Engineer: A phenylalanine on a loop, with histidines nearby, marks this site on our target, a PTS EIIB type-3 domain-containing protein from the Bacillus cereus group.

The target sequence is: MSQENNISSVISKNLETANILVVGGHNIWHERIKNNLPNALTLSQGENNIDSHSIRNMDIICVETTFMNHPVYNKIKKLNIDIPIVYTKVQQDVDDLLLELSKLV

The starting design, a 73-residue minibinder, is: SSPYSIDELKAMMMTLTARKLALYDLLNEVKDHPTGDAAEKIAEIKAAIQRIDNMLEALFMMLEQKKAEYAAQ

The predicted pose of the binder on its target:
């Protein structure tokens, strides 16, 4: 791997294998998320079909707060899990979010 | 394009998001401690939330368009 300008490449490689759950957000924003995290499980606002087992298998949970999925977020809170939760907003730069996520895997 | 700056759009979205979250707290309170007009209160709160979501949708689309314009410069 090249030493120059490898931060983005390292971020992508570290995140490829992580089980990441992305909850809430906007469909346009989710296209950016899927382009950068193609293996992430995404539940937009209004999609609430996820069980406790699937949540407990995640390495990181990302909660979007502008278009929040309240039922799934409440379920996550009730599980009282040790999994890191990263809060974000659809206006946050996706590269900044990816950097934050990479620090937790 | 929108007459608002990126920073103005973000601030408007932050204010509306805070309002919406407060309305969800109120909605939960009415559901957990209903009074005699609970159904009317719930409907009013849900309508207010929907109006905020409509405004947030419009603001997000304006923000996305403004970001795309600056990226093209």

How do they meet?

Analyst: Every structure and outcome here is a computed prediction, with nothing measured in a lab. On binder helix 1, Lys10 rests against target Gln91, Lys20 hydrogen-bonds to the backbone of target Thr66, and Tyr24 lies against target His70. Helix 2 covers the target's Phe67, which is that loop phenylalanine, along with its His26, Ile28, Arg32 and Val90. This design is our template until a substitution improves on it.

Engineer: What does Leu21→Lys do on helix 1? The leucine only grazes target Met68 and His70.

Analyst: It is predicted to destabilize the complex severely, and the binder can no longer be placed reliably. A positive charge may be unwelcome beside target His70, though there are no trustworthy contacts to confirm that.

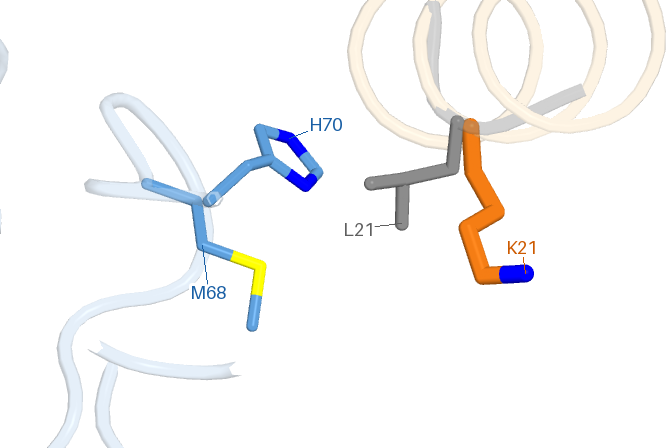
Leu21→Lys laid onto the template's pose near target Met68 and His70, with the old side chain gray, the new one orange and target residues blue. The close-ups each come from a single predicted structure, whose polar contacts are dashed; the discussion ignores those that don't recur across predictions.

Engineer: And Ala18→Lys, on the same helix? That alanine has no steady contact with the target.

Analyst: The modelled interface is essentially unchanged. The lysine finds no partner either, which probably explains it, and the template keeps alanine.

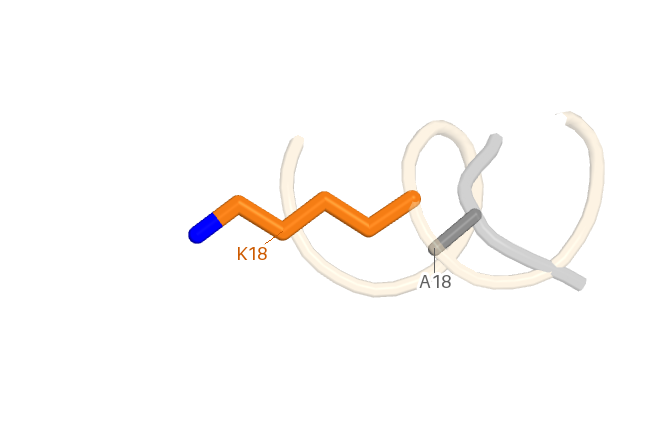
Ala18→Lys, with no target residue close enough to draw.

Engineer: On helix 2, binder Lys67 just brushes target Gln91. What about reversing its charge with Lys67→Glu?

Analyst: That is expected neither to help nor to hurt, so it is not kept. The glutamate makes no lasting contact, which suggests the original light touch contributes little.

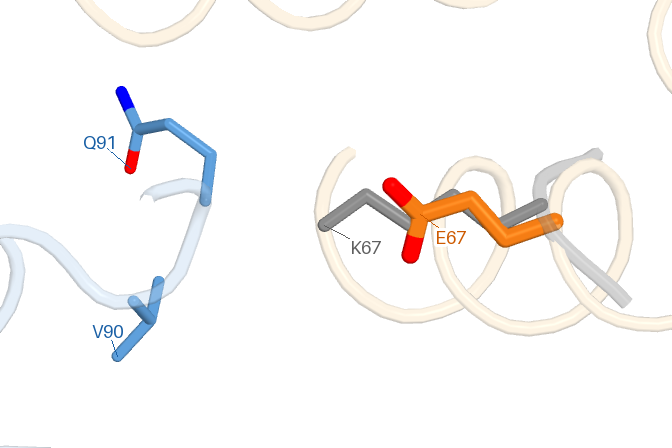
Lys67→Glu beside target Val90 and Gln91.

Engineer: Binder Phe60, on helix 2, nestles among target His26, Ile28, Phe67 and Val90. How does Phe60→His fare?

Analyst: The modelled interface deteriorates sharply, leaving no dependable pose. Histidine keeps a flat ring but is smaller and more polar, so it likely makes a poor partner for this largely hydrophobic patch.

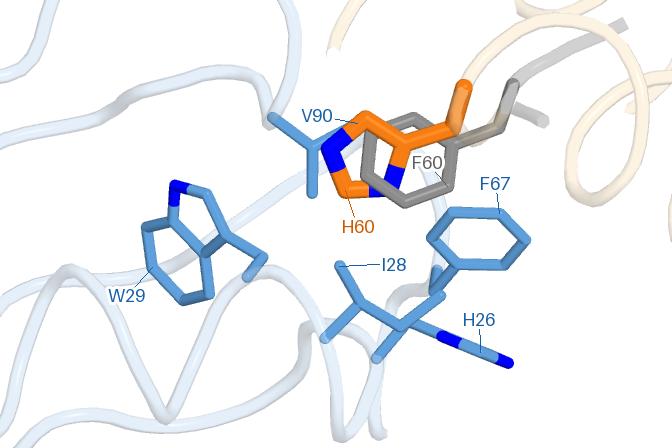
Phe60→His among target His26, Ile28, Trp29, Phe67 and Val90.

Engineer: A turn along that helix, Glu64 forms a salt bridge with target Arg32. What happens with Glu64→Gly?

Analyst: It is expected to hurt. Glycine has no side chain to reach the target, so the bridge disappears. That is the likely cost, and glycine's flexibility may also loosen the helix.

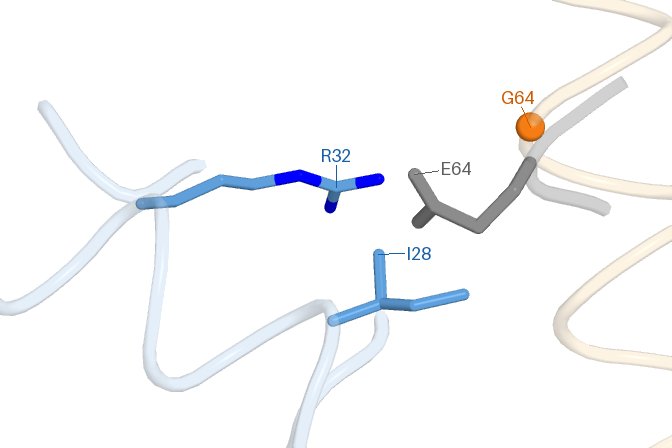
Glu64→Gly near target Ile28 and Arg32.

Engineer: Suppose the same bridging glutamate changes by Glu64→Arg instead?

Analyst: This is predicted to destabilize the complex. The arginine leans against target Ile28, while the salt bridge goes and binder Phe60 loses its own contact with that isoleucine. Together, the glycine and arginine designs suggest that a negative charge facing target Arg32 is what matters.

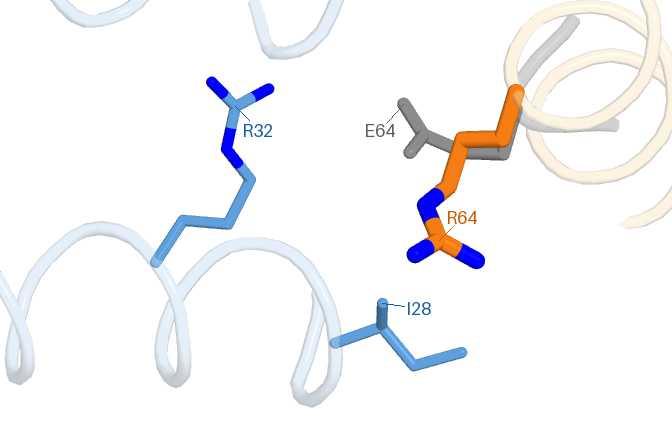
Glu64→Arg near target Ile28 and Arg32.

Engineer: Binder Glu57, also on helix 2, lies against target His26 and hydrogen-bonds to it. What is the prediction for Glu57→Tyr?

Analyst: The modelled interface deteriorates. Tyrosine still touches the histidine but makes no hydrogen bond to it. Apparently an aromatic ring cannot replace what the carboxylate offers.

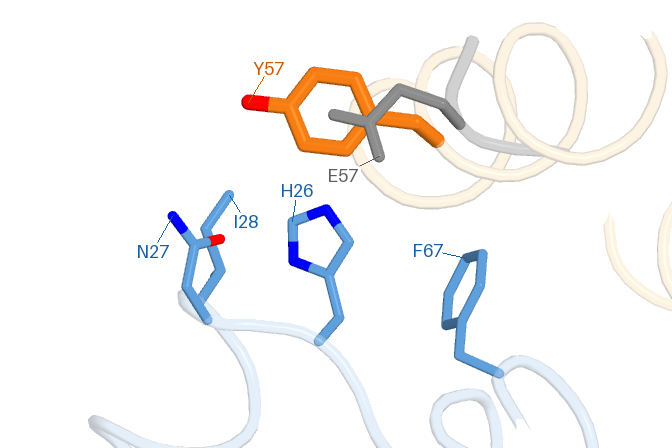
Glu57→Tyr with target His26, Asn27, Ile28 and Phe67.

Engineer: What about Phe60→Val, replacing the ring that sits among target His26, Ile28, Phe67 and Val90?

Analyst: It is expected to hurt badly, and no reliable arrangement of the chains emerges. Valine is hydrophobic but short, and its branched shape suits helices less well. Taken with the histidine design, this implies that the position needs both bulk and nonpolar character.

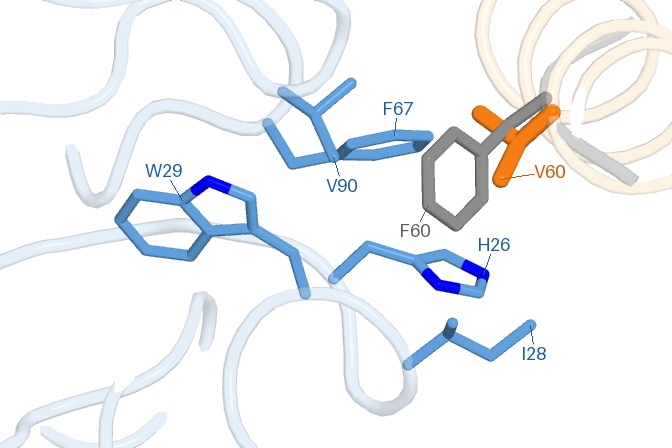
Phe60→Val among target His26, Ile28, Trp29, Phe67 and Val90.

Engineer: Binder Leu56, on helix 2, presses against target Phe67. How does Leu56→Tyr turn out?

Analyst: It is predicted to destabilize the complex greatly. The binder's placement becomes uncertain, so I can only infer a cause: tyrosine may be too large for the space, or its hydroxyl awkward to bury.

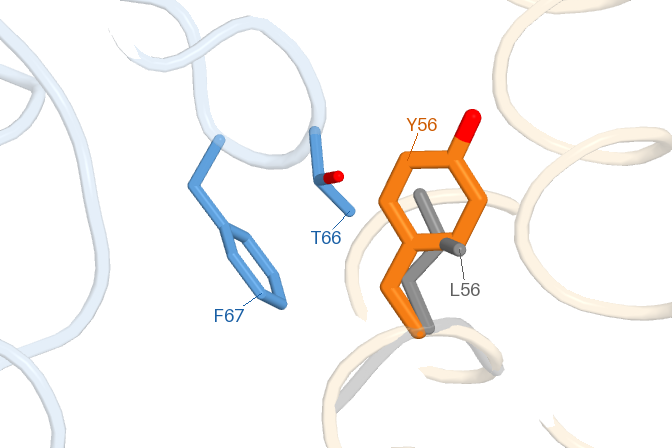
Leu56→Tyr laid onto the template's pose, beside target Thr66 and Phe67.

Engineer: And Leu56→Phe, at that same contact with target Phe67?

Analyst: Again the modelled interface deteriorates drastically, with no credible pose. Phenylalanine has no hydroxyl, so that group cannot explain both results. More likely, a rigid ring fits poorly where leucine's smaller side chain sits comfortably.

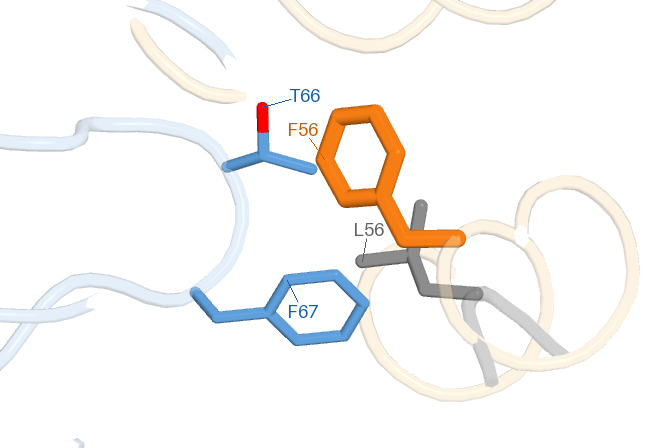
Leu56→Phe beside target Thr66 and Phe67.

Engineer: Near the end of helix 2, binder Glu69 has no regular partner on the target. Does Glu69→Gln matter?

Analyst: The predicted stability of the complex stays about the same. Glutamine does not engage the target either, so this charge seems dispensable. The starting design remains the template.

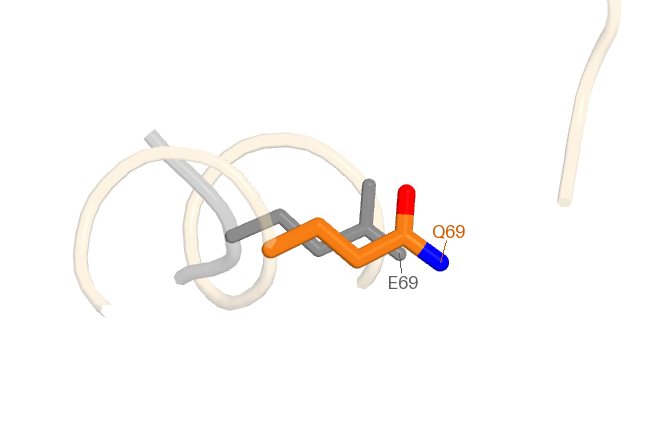
Glu69→Gln, with no target residue near enough to show.

Engineer: Back on helix 1, what does Leu21→Glu do, where the leucine skims target Met68 and His70?

Analyst: The modelled interface improves, and this design becomes the template. Glu21 hydrogen-bonds to target His70, plausibly turning a marginal contact into a specific one. A preference for negative charge here would also fit the lysine result. Binder Phe60 loses its contact with target Ile28, so that particular contact appears not to be essential.

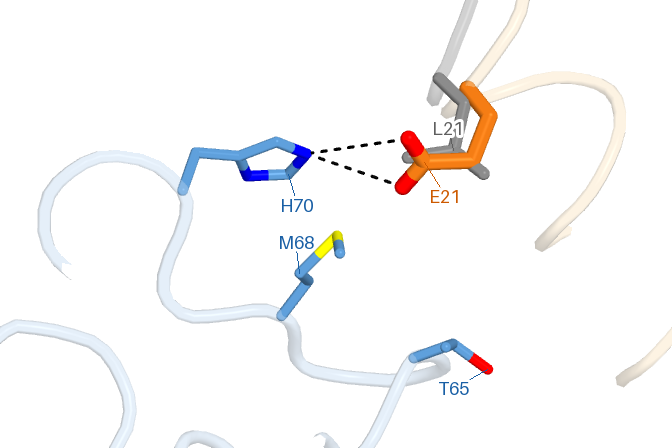
Leu21→Glu with target Thr65, Met68 and His70.

Engineer: With Glu21 carried forward, what about Asn28→Asp? This helix 1 asparagine makes no consistent target contact.

Analyst: It is expected to make little difference and is not adopted. The aspartate also stays clear of the target, suggesting that extra negative charge does little without a partner.

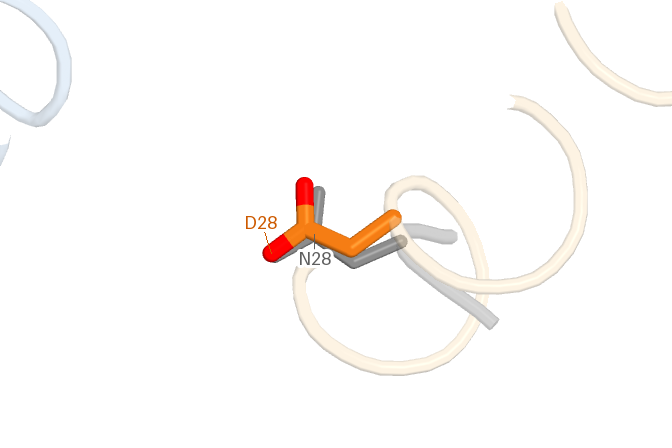
Asn28→Asp, with no target residue within drawing range.

Engineer: Binder Lys10, on helix 1, rests against target Gln91. What follows from Lys10→Leu?

Analyst: It is predicted to destabilize the complex severely. Leucine still touches target Gln91, but the binder shifts position. Its Met13 and Leu63 come away from that glutamine, and its Leu56 comes away from target Thr66. Lysine's length or charge may help set how the helices sit, so keeping the local contact is not enough.

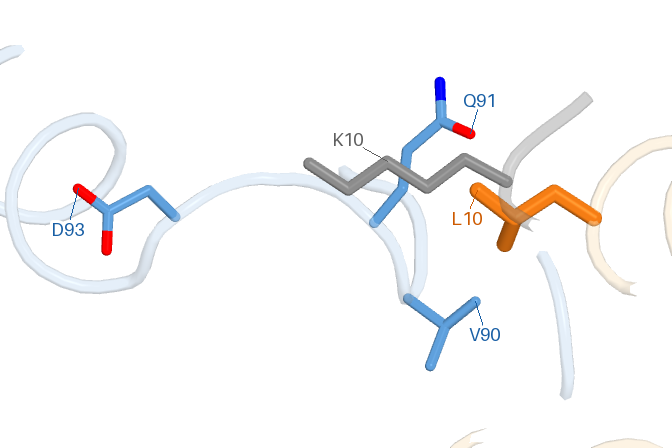
Lys10→Leu near target Val90, Gln91 and Asp93.

Engineer: In this template, binder Glu57 still hydrogen-bonds to target His26. How about Glu57→Gln?

Analyst: That is expected to hurt. Glutamine keeps a hydrogen bond to the histidine and lies against it too, so the contacts alone do not explain the result. Tyrosine and glutamine both remove the negative charge, which may be their shared cost.

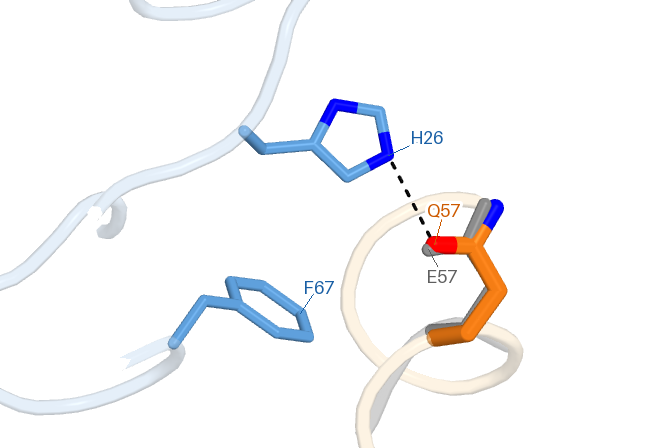
Glu57→Gln beside target His26 and Phe67.

Engineer: And Glu21→Gln, at the helix 1 residue that hydrogen-bonds to target His70?

Analyst: The modelled interface deteriorates, so Glu21 stays. Glutamine could form a hydrogen bond in principle, yet it holds no steady contact here. The carboxylate is probably the better partner for histidine, especially if that ring carries some positive charge.

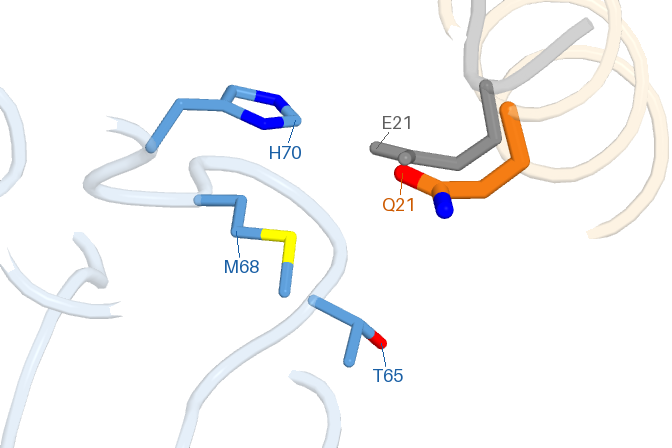
Glu21→Gln with target Thr65, Met68 and His70.

Engineer: Binder Ala71, at the tail of helix 2, has no lasting contact with the target. What does Ala71→Val change?

Analyst: The modelled interface holds about level, and the template is unaltered. Valine gains no steady contact, so its extra nonpolar surface presumably goes unused.

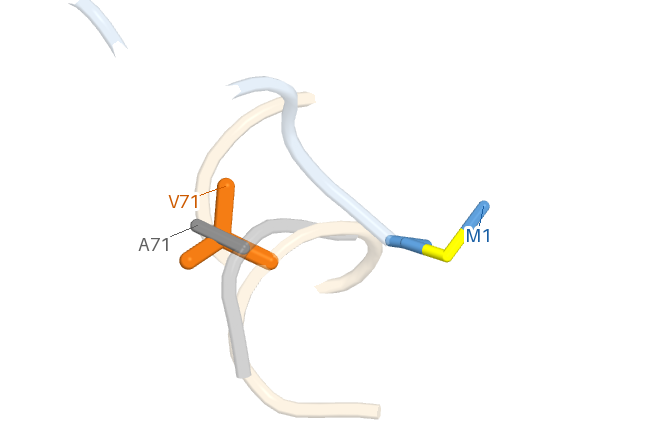
Ala71→Val, shown with target Met1.

Engineer: Binder Met14, on helix 1, lies against target Lys89. How does Met14→Asn fare?

Analyst: It is predicted to stabilize the complex, and it joins the template. Asn14 hydrogen-bonds to target Lys89 and Gln91. An amide can both donate and accept hydrogen bonds, which likely suits this polar stretch of loop better than methionine does.

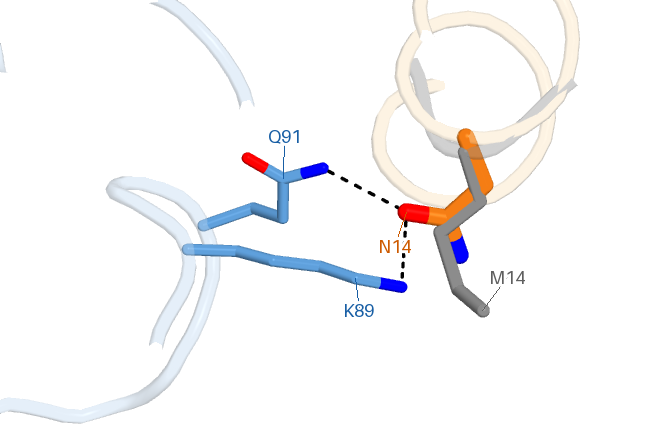
Met14→Asn beside target Lys89 and Gln91.

Engineer: Which design comes out best overall?

Analyst: The one carrying Met14→Asn + Leu21→Glu. Its modelled interface improves greatly on the starting design and is predicted with confidence.

Its sequence is: SSPYSIDELKAMMNTLTARKEALYDLLNEVKDHPTGDAAEKIAEIKAAIQRIDNMLEALFMMLEQKKAEYAAQ

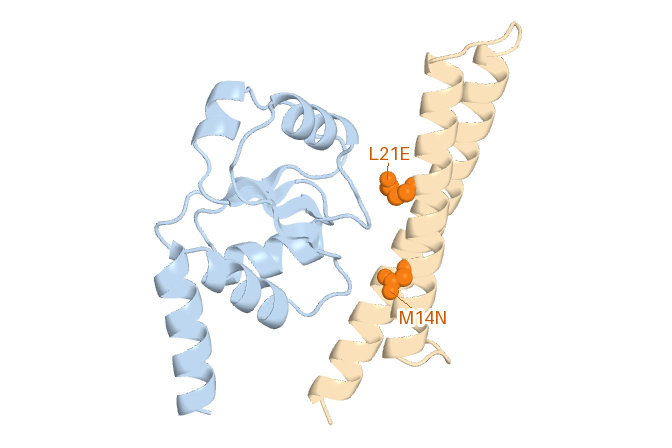
The whole final complex, with the target pale blue, the binder pale orange and the side chains changed by Met14→Asn + Leu21→Glu as orange spheres.

Engineer: So what does this target want from a binder?

Analyst: The predictions favor a closely fitted hydrophobic center on helix 2, with Leu56 against target Thr66 and Phe67, and Phe60 against target His26, Phe67 and Val90. Around it they favor acidic side chains with definite partners: binder Glu21 for target His70, Glu57 for target His26, and Glu64 for target Arg32. Facing the target loop that holds Lys89 and Gln91, they favor a small hydrogen-bonding amide at binder position 14 and lysine at position 10.

Binder Met13, Lys20, Tyr24, Met61 and Leu63 also make contacts, but no substitution tests their preferences. Binder Lys67 ends up near the like charge of target Arg32, although reversing it in the starting design has little predicted effect. The substitutions at binder positions 18, 28, 69 and 71 matter just as little.

On the binder, the predictions argue against aromatic rings at 56, smaller or more polar residues at 60, leucine at 10, and giving up the negative charge at 21, 57 or 64, above all for a lysine at 21.